# Reading a nanobody interface on ribosomal protein uL23

The target is uL23 from Lentisphaerota, a protein of the large ribosomal subunit. The site considered here combines its N-terminal stretch, a helix end with the following loop, and its C-terminal tail.

Target sequence: MNNAYEVIKAPLVTEKNNALAAEKKYVFKVAVGARKIEIAKSVESLFNVKVASVNVMNYKGKPKRVGKTNRVSRRDNWKKAVVTLAEGSIDII

Starting nanobody: QVQLQESGGGLVQAGGSLRLSCAASGIPISYNDMAWYRQTPGKQRERIAIITRSGRIDYVDSVKGRFTISRDDAKNTMYLQMNSLIPEDTAVYYCNLLDIRPYYMSSFWGRGTQVTVSS

Backbone model:
Amino acid sequence: MNNAYEVIKAPLVTEKNNALAAEKKYVFKVAVGARKIEIAKSVESLFNVKVASVNVMNYKGKPKRVGKTNRVSRRDNWKKAVVTLAEGSIDII
Amino acid sequence: QVQLQESGGGLVQAGGSLRLSCAASGIPISYNDMAWYRQTPGKQRERIAIITRSGRIDYVDSVKGRFTISRDDAKNTMYLQMNSLIPEDTAVYYCNLLDIRPYYMSSFWGRGTQVTVSS
Repeated sequence: MNNAYEVIKAPLVTEKNNALAAEKKYVFKVAVGARKIEIAKSVESLFNVKVASVNVMNYKGKPKRVGKTNRVSRRDNWKKAVVTLAEGSIDII
Repeated sequence: QVQLQESGGGLVQAGGSLRLSCAASGIPISYNDMAWYRQTPGKQRERIAIITRSGRIDYVDSVKGRFTISRDDAKNTMYLQMNSLIPEDTAVYYCNLLDIRPYYMSSFWGRGTQVTVSS
């Protein structure tokens, strides 16, 4: 499903985020322009689950040096979503 | 490289049966979620059946009781047995494999096989 993969980029699995699975919460890197309703629908479609809520967080990209110059630019901004399920679970490992 | 190849589509009369196959190469199907989708012109692809890597199976209501998804890990092949076909089942059927791991997610698709159900 092309639209879902344009929205959900990858799961973000850490020890902290893995503990959230007990609360039916899962963390994803998502497209910067994605809205909560698009994120919810995409997760439901990809993982065959029901979504209760979505919380999003926007992050600035980190500074980096451009090539061999002394100029500094910024890595792309990115968005994180914490998705809470009403029904089902997501197997990531 | 990962490839999925569907086969078994064709023309069948209403009430008939077809068995679709999806042969995978480049990745073991046993560790991944696999699904069948279908698409009619002008509509979005619809997932109609899924078999997860843990073996959980689910169907959309419109095919429950008529379609059966299965897989053969030794042949690295997924199947869809389609019984009691009706004209509404006419579509291109796609095989899908979802590879999801920490910090990584990728979906792979076959090129599709046409199923046409005539009255």

Every structure here is a computed model, and every binding outcome is a prediction. Numbering runs sequentially along each chain, without an antibody scheme, and residues belong to the binder unless marked as the target's. Each candidate is built on the reference, the best design so far. The starting reference has no reliably modeled pose.

## 1. L98->M/I100->F/Y103->L/Y104->F

The model suggests that these CDR3 mutations loosen binding. They reshape hydrophobic side chains and remove the tyrosine hydroxyls, but neither design docks reliably, so contacts offer no explanation.

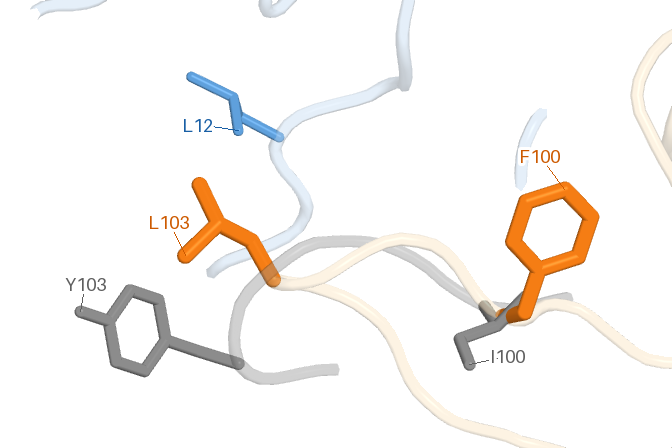
Y103->L and I100->F near target L12, with the old binder overlaid on the new pose (old side chains gray, new orange, target residues blue). Only one of the repeated predictions is pictured each time, with dashes for its possible hydrogen bonds; the text follows the consensus of the predictions, so the two can differ.

## 2. Y103->V

Predicted affinity falls with Y103->V. A small, branched side chain replaces an aromatic ring in CDR3, but the pose remains too uncertain to say why that matters.

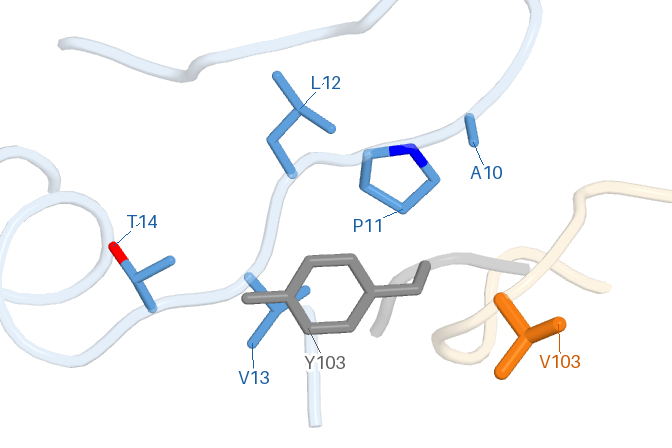
Y103->V beside target residues A10 to T14.

## 3. L98->F/P102->T/S106->K/S107->G

This variant shows reduced binding in the model. CDR3 gains a ring, a charge and probably flexibility, yet there is still no dependable interface to interpret.

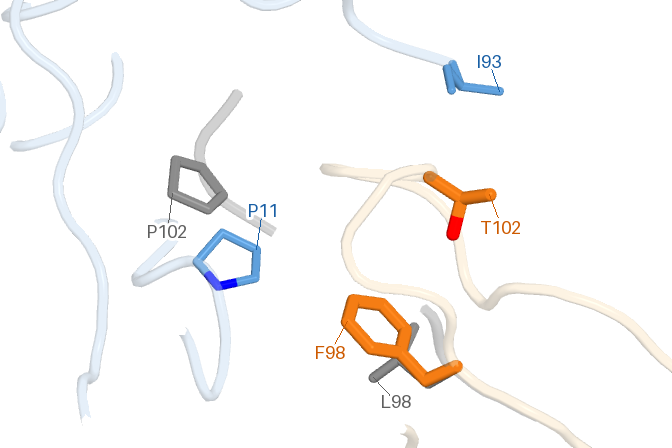
P102->T and L98->F near target P11 and I93, with the old binder overlaid on the new pose.

## 4. S54->P/P102->L/Y104->F/S107->R

These mutations are expected to weaken the complex. CDR2 gains a proline and CDR3 loses one, which could reshape both loops. The placement stays unresolved, and the starting design remains the reference.

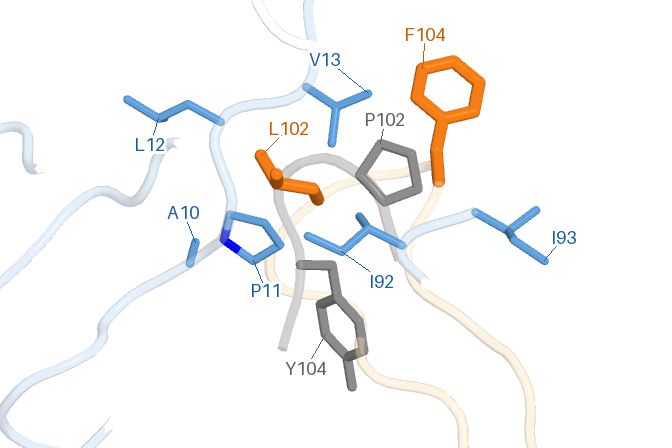
P102->L and Y104->F near target A10 to V13, I92 and I93.

## 5. N32->G/D33->N/Y104->S/S107->M

The modeled complex suggests that this combination tightens binding, and it becomes the reference. A credible pose now appears. In CDR1, G32 makes no consistent contact, while N33 grazes target L46 and F47. In CDR3, S104 brushes target A10 and P11, and M107 lightly meets target Y5 and L46.

With such light contacts, the benefit may come from loop shape or from removing a charge near hydrophobic residues. No single mutation can take the credit.

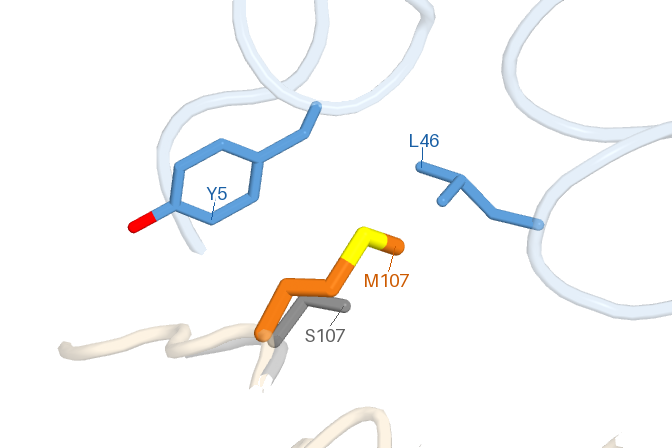
S107->M beside target Y5 and L46.

## 6. I100->V

Predicted affinity drops with I100->V. In CDR3, I100 rests against target F47, and with valine the pose becomes uncertain. Losing a methyl group may thin that packing, at least in this sequence background.

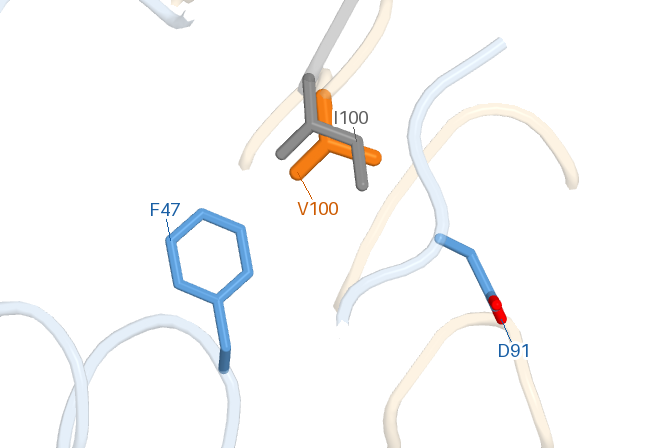
I100->V near target F47 and D91.

## 7. Y103->V

On the current reference, Y103->V again shows reduced predicted binding. Y103 lies against target L12 and V13, hydrogen-bonds to the backbone of target V13, and pairs its own backbone with that of target P11. Valine leaves no reliable pose, plausibly because it lacks tyrosine's reach and broad surface.

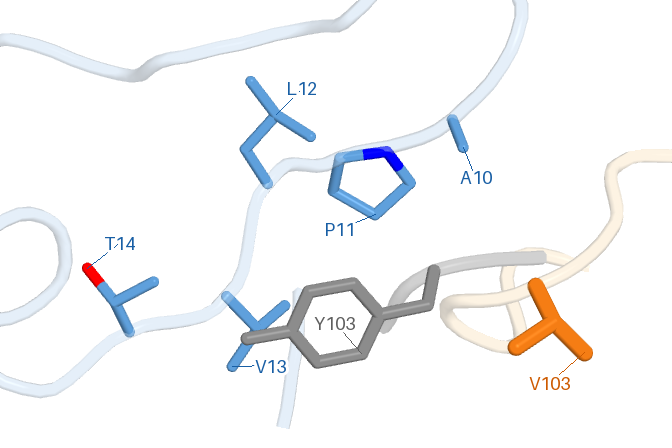
Y103->V alongside target A10, P11, L12, V13 and T14.

## 8. S54->G/L98->I/R101->K/S104->P

This set is expected to weaken the complex greatly, and the pose is lost. In the reference, S54 in CDR2 hydrogen-bonds to target D91, L98 sits on target L46 and F47, and R101 leans on target I93. Glycine removes a hydroxyl, isoleucine moves a branch, lysine shortens a basic side chain, and proline constrains the backbone. Any of these could contribute.

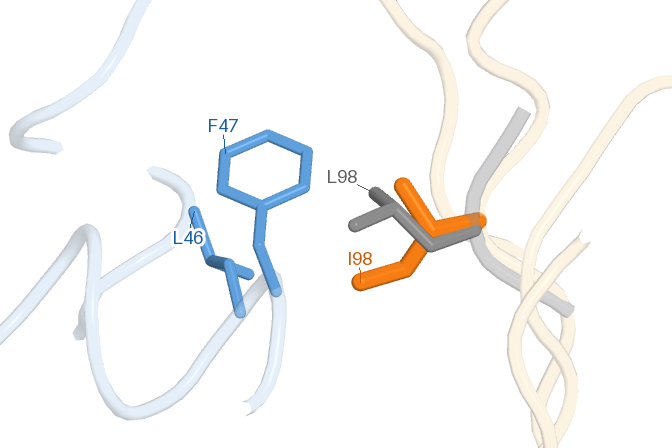
L98->I near target L46 and F47, with the variant overlaid on the earlier pose.

## 9. Y31->L

The model suggests that Y31->L tightens binding, making this the new reference. In CDR1, tyrosine has no lasting contact, whereas leucine just reaches target I93. Elsewhere, I100 gains packing with target P11 and I92, and M105 with target Y5, although R53 loses its hydrogen bond to the backbone of target D91. The smaller residue may let CDR3 settle more closely.

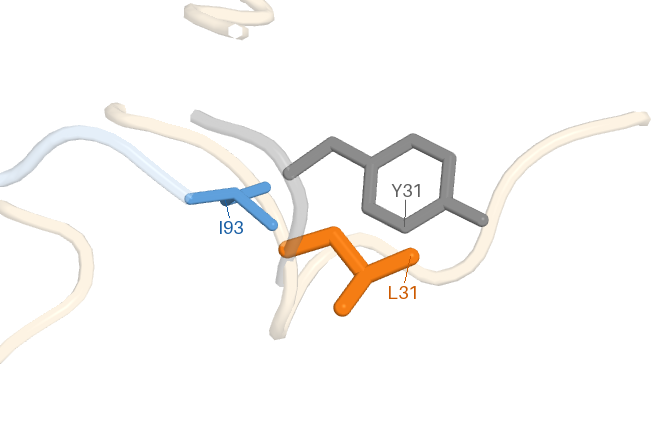
Y31->L beside target I93.

## 10. Y103->V

Predicted affinity falls sharply when Y103->V is made on this reference. Tyrosine still engages target P11, L12 and V13, and valine again leaves the placement uncertain. The same direction in three backgrounds argues that the tyrosine side chain itself matters.

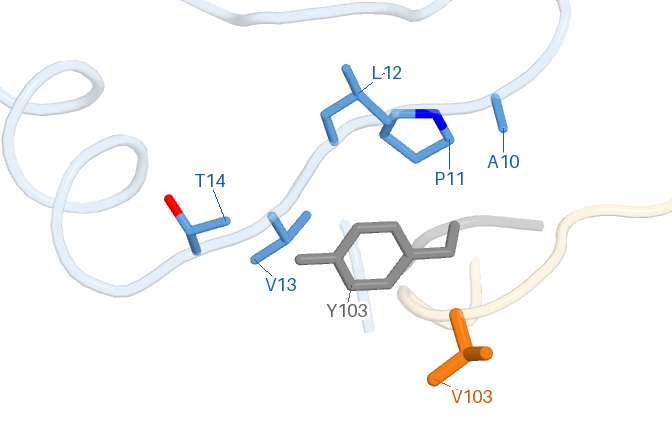
Y103->V near target A10 to T14, with the variant overlaid on the earlier pose.

## 11. I100->L/Y103->G/S104->Y/M107->N

This variant shows reduced binding in the model and no dependable pose. In the reference, I100 nestles among target P11, F47 and I92, with a backbone hydrogen bond to target I93, while M107 covers target Y5. Losing the Y103 ring is a likely cost, but reshaping position 100, enlarging 104 and making 107 polar could all add to it.

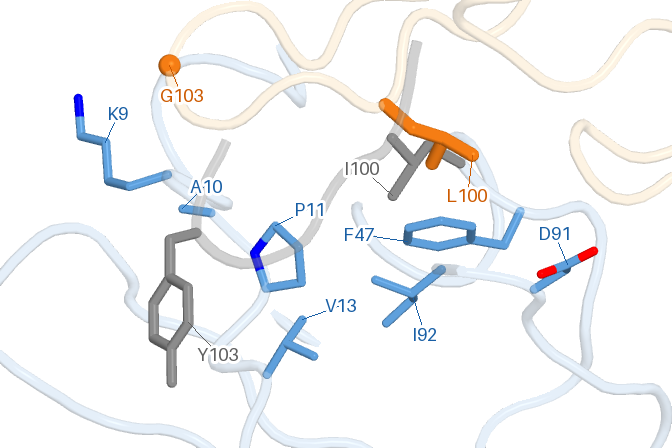
I100->L and Y103->G near target K9 to P11, V13, F47, D91 and I92.

## 12. I50->P/R53->F/I100->F/S104->K

These mutations are expected to weaken the complex substantially. In the reference's CDR2, I50 packs against target N48 and R53 against target I93. The variant has no trustworthy pose. Proline may distort the strand at position 50, or phenylalanine may overfill the space around position 100, but these effects cannot be separated from the other changes.

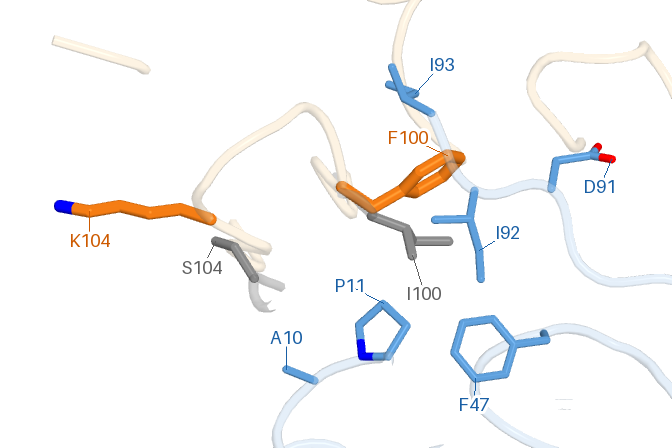
I100->F and S104->K near target A10, P11, F47 and D91 to I93, with the variant overlaid on the earlier pose.

## 13. R53->G/S54->D/R101->L/S104->L

The model suggests much looser binding for this set, with no settled pose. R101 and S104 have only glancing contacts to lose, but glycine removes the R53 side chain from target I93. Aspartate also puts a negative charge where S54 hydrogen-bonds to target D91, so repulsion is one possible cause.

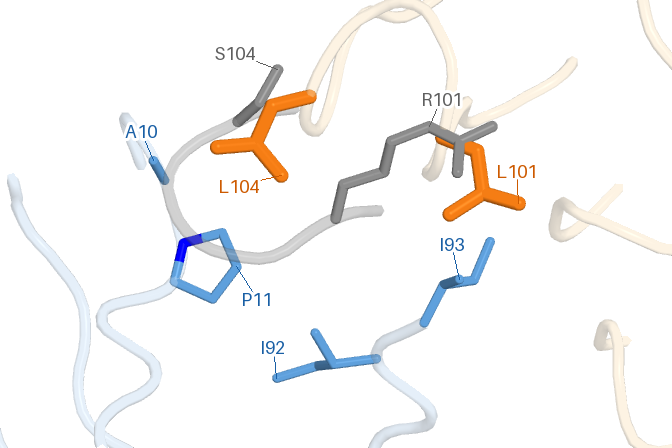
S104->L and R101->L near target A10, P11, I92 and I93, with the variant overlaid on the earlier pose.

## 14. D58->S

D58->S leaves predicted affinity about the same, so the reference stays. In CDR2, serine keeps aspartate's hydrogen bond to target N48 but not its packing, and framework R47 also lets go of that residue. A small, neutral hydrogen-bonding group appears sufficient here.

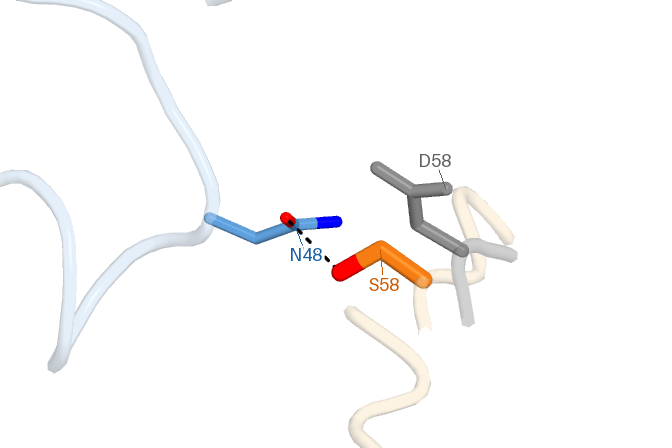
D58->S beside target N48.

## 15. P28->L/D58->S/D99->L/I100->V

This variant shows greatly improved predicted binding and becomes the reference. Position 28 in CDR1 makes no stable contact before or after, and L99 gives up aspartate's slight contact with target I93. V100 preserves isoleucine's packing and backbone bond, while S58 still hydrogen-bonds to target N48.

Around them, R47 shifts from target N48 to target S45, T52 and R56 engage target N48, and S54 loses a hydrogen bond to target D91. Individually, on earlier references, D58->S is about neutral and I100->V unfavorable. The gain may therefore reflect loop changes from the new leucines, or the combination as a whole.

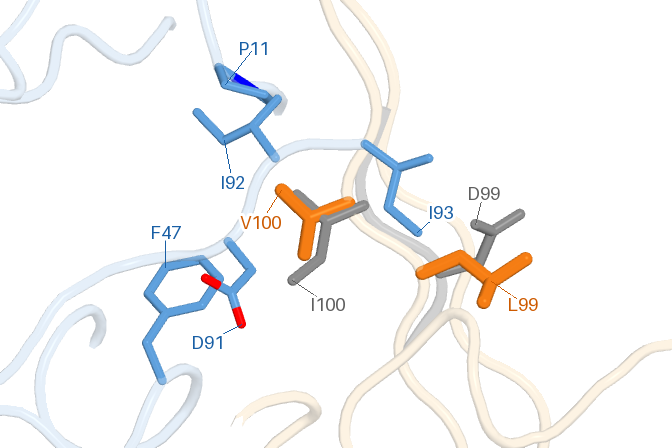
I100->V and D99->L near target P11, F47 and D91 to I93.

## 16. S104->L/M105->W/S106->L/M107->I

These CDR3 mutations are expected to weaken the complex markedly. W105 keeps methionine's packing on target Y5, I8, A10, P11 and F47 and extends to target F28 and L46. I107 stays on target Y5, now joined by N96 and W109, while L104 and L106 contribute little contact.

However, the backbone hydrogen bonds from position 105 to target Y5 and from Y103 to target P11 disappear, as does R47's packing on target S45. The added bulk may displace the loop, at a cost that extra contact does not repay.

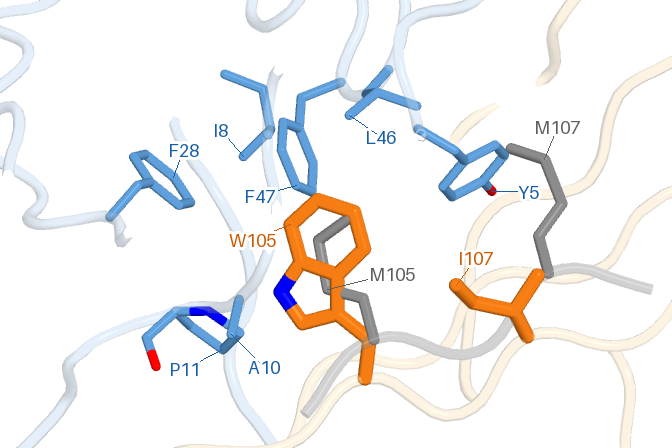
M105->W and M107->I near target Y5, I8, A10, P11, F28, L46 and F47.

## 17. I50->L

The modeled complex suggests that I50->L loosens binding. Leucine still packs against target N48, and P102 gains contact with target I93, but T52's packing and R56's backbone hydrogen bond to target N48 are lost. Isoleucine's branching next to the backbone may support CDR2 better.

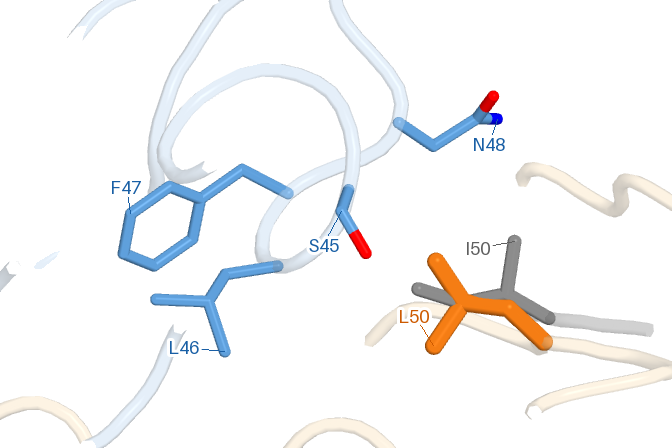
I50->L near target S45, L46, F47 and N48.

## What this target wants from a binder

Candidate 15 is the best overall, with a confidently modeled interface and far stronger predicted binding than the start. It carries P28->L/Y31->L/N32->G/D33->N/D58->S/D99->L/I100->V/Y104->S/S107->M.

Final nanobody: QVQLQESGGGLVQAGGSLRLSCAASGILISLGNMAWYRQTPGKQRERIAIITRSGRISYVDSVKGRFTISRDDAKNTMYLQMNSLIPEDTAVYYCNLLLVRPYSMSMFWGRGTQVTVSS

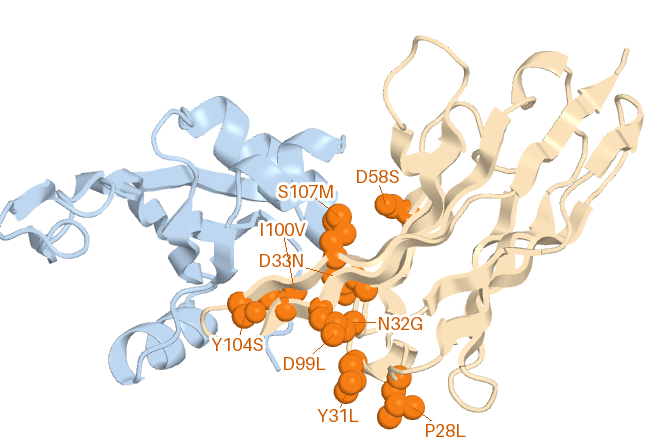
The final complex, with the target pale blue, the binder pale orange and side chains that differ from the start as orange spheres.

The predictions favor a CDR3 that combines hydrophobic packing with backbone hydrogen bonds. Tyrosine suits position 103, against target P11 to V13, with P102 alongside. A compact branched residue at 100, isoleucine or valine depending on background, fits among target P11, F47 and I92. L98, M105 and M107 supply aliphatic cover around target Y5, with the first two also reaching target F47.

In CDR2, the favored arrangement surrounds target N48 with I50, T52, R56 and a small hydrogen-bonding residue at 58, while R53 and S54 meet target D91. Leucine at 31 rests on target I93, and framework R47 holds target S45.

The clearest changes to avoid are valine at 103 and leucine at 50. Extra bulk across 104 to 107, proline in CDR2 and an acid facing target D91 also accompany poorer predictions, though only in combination with other mutations.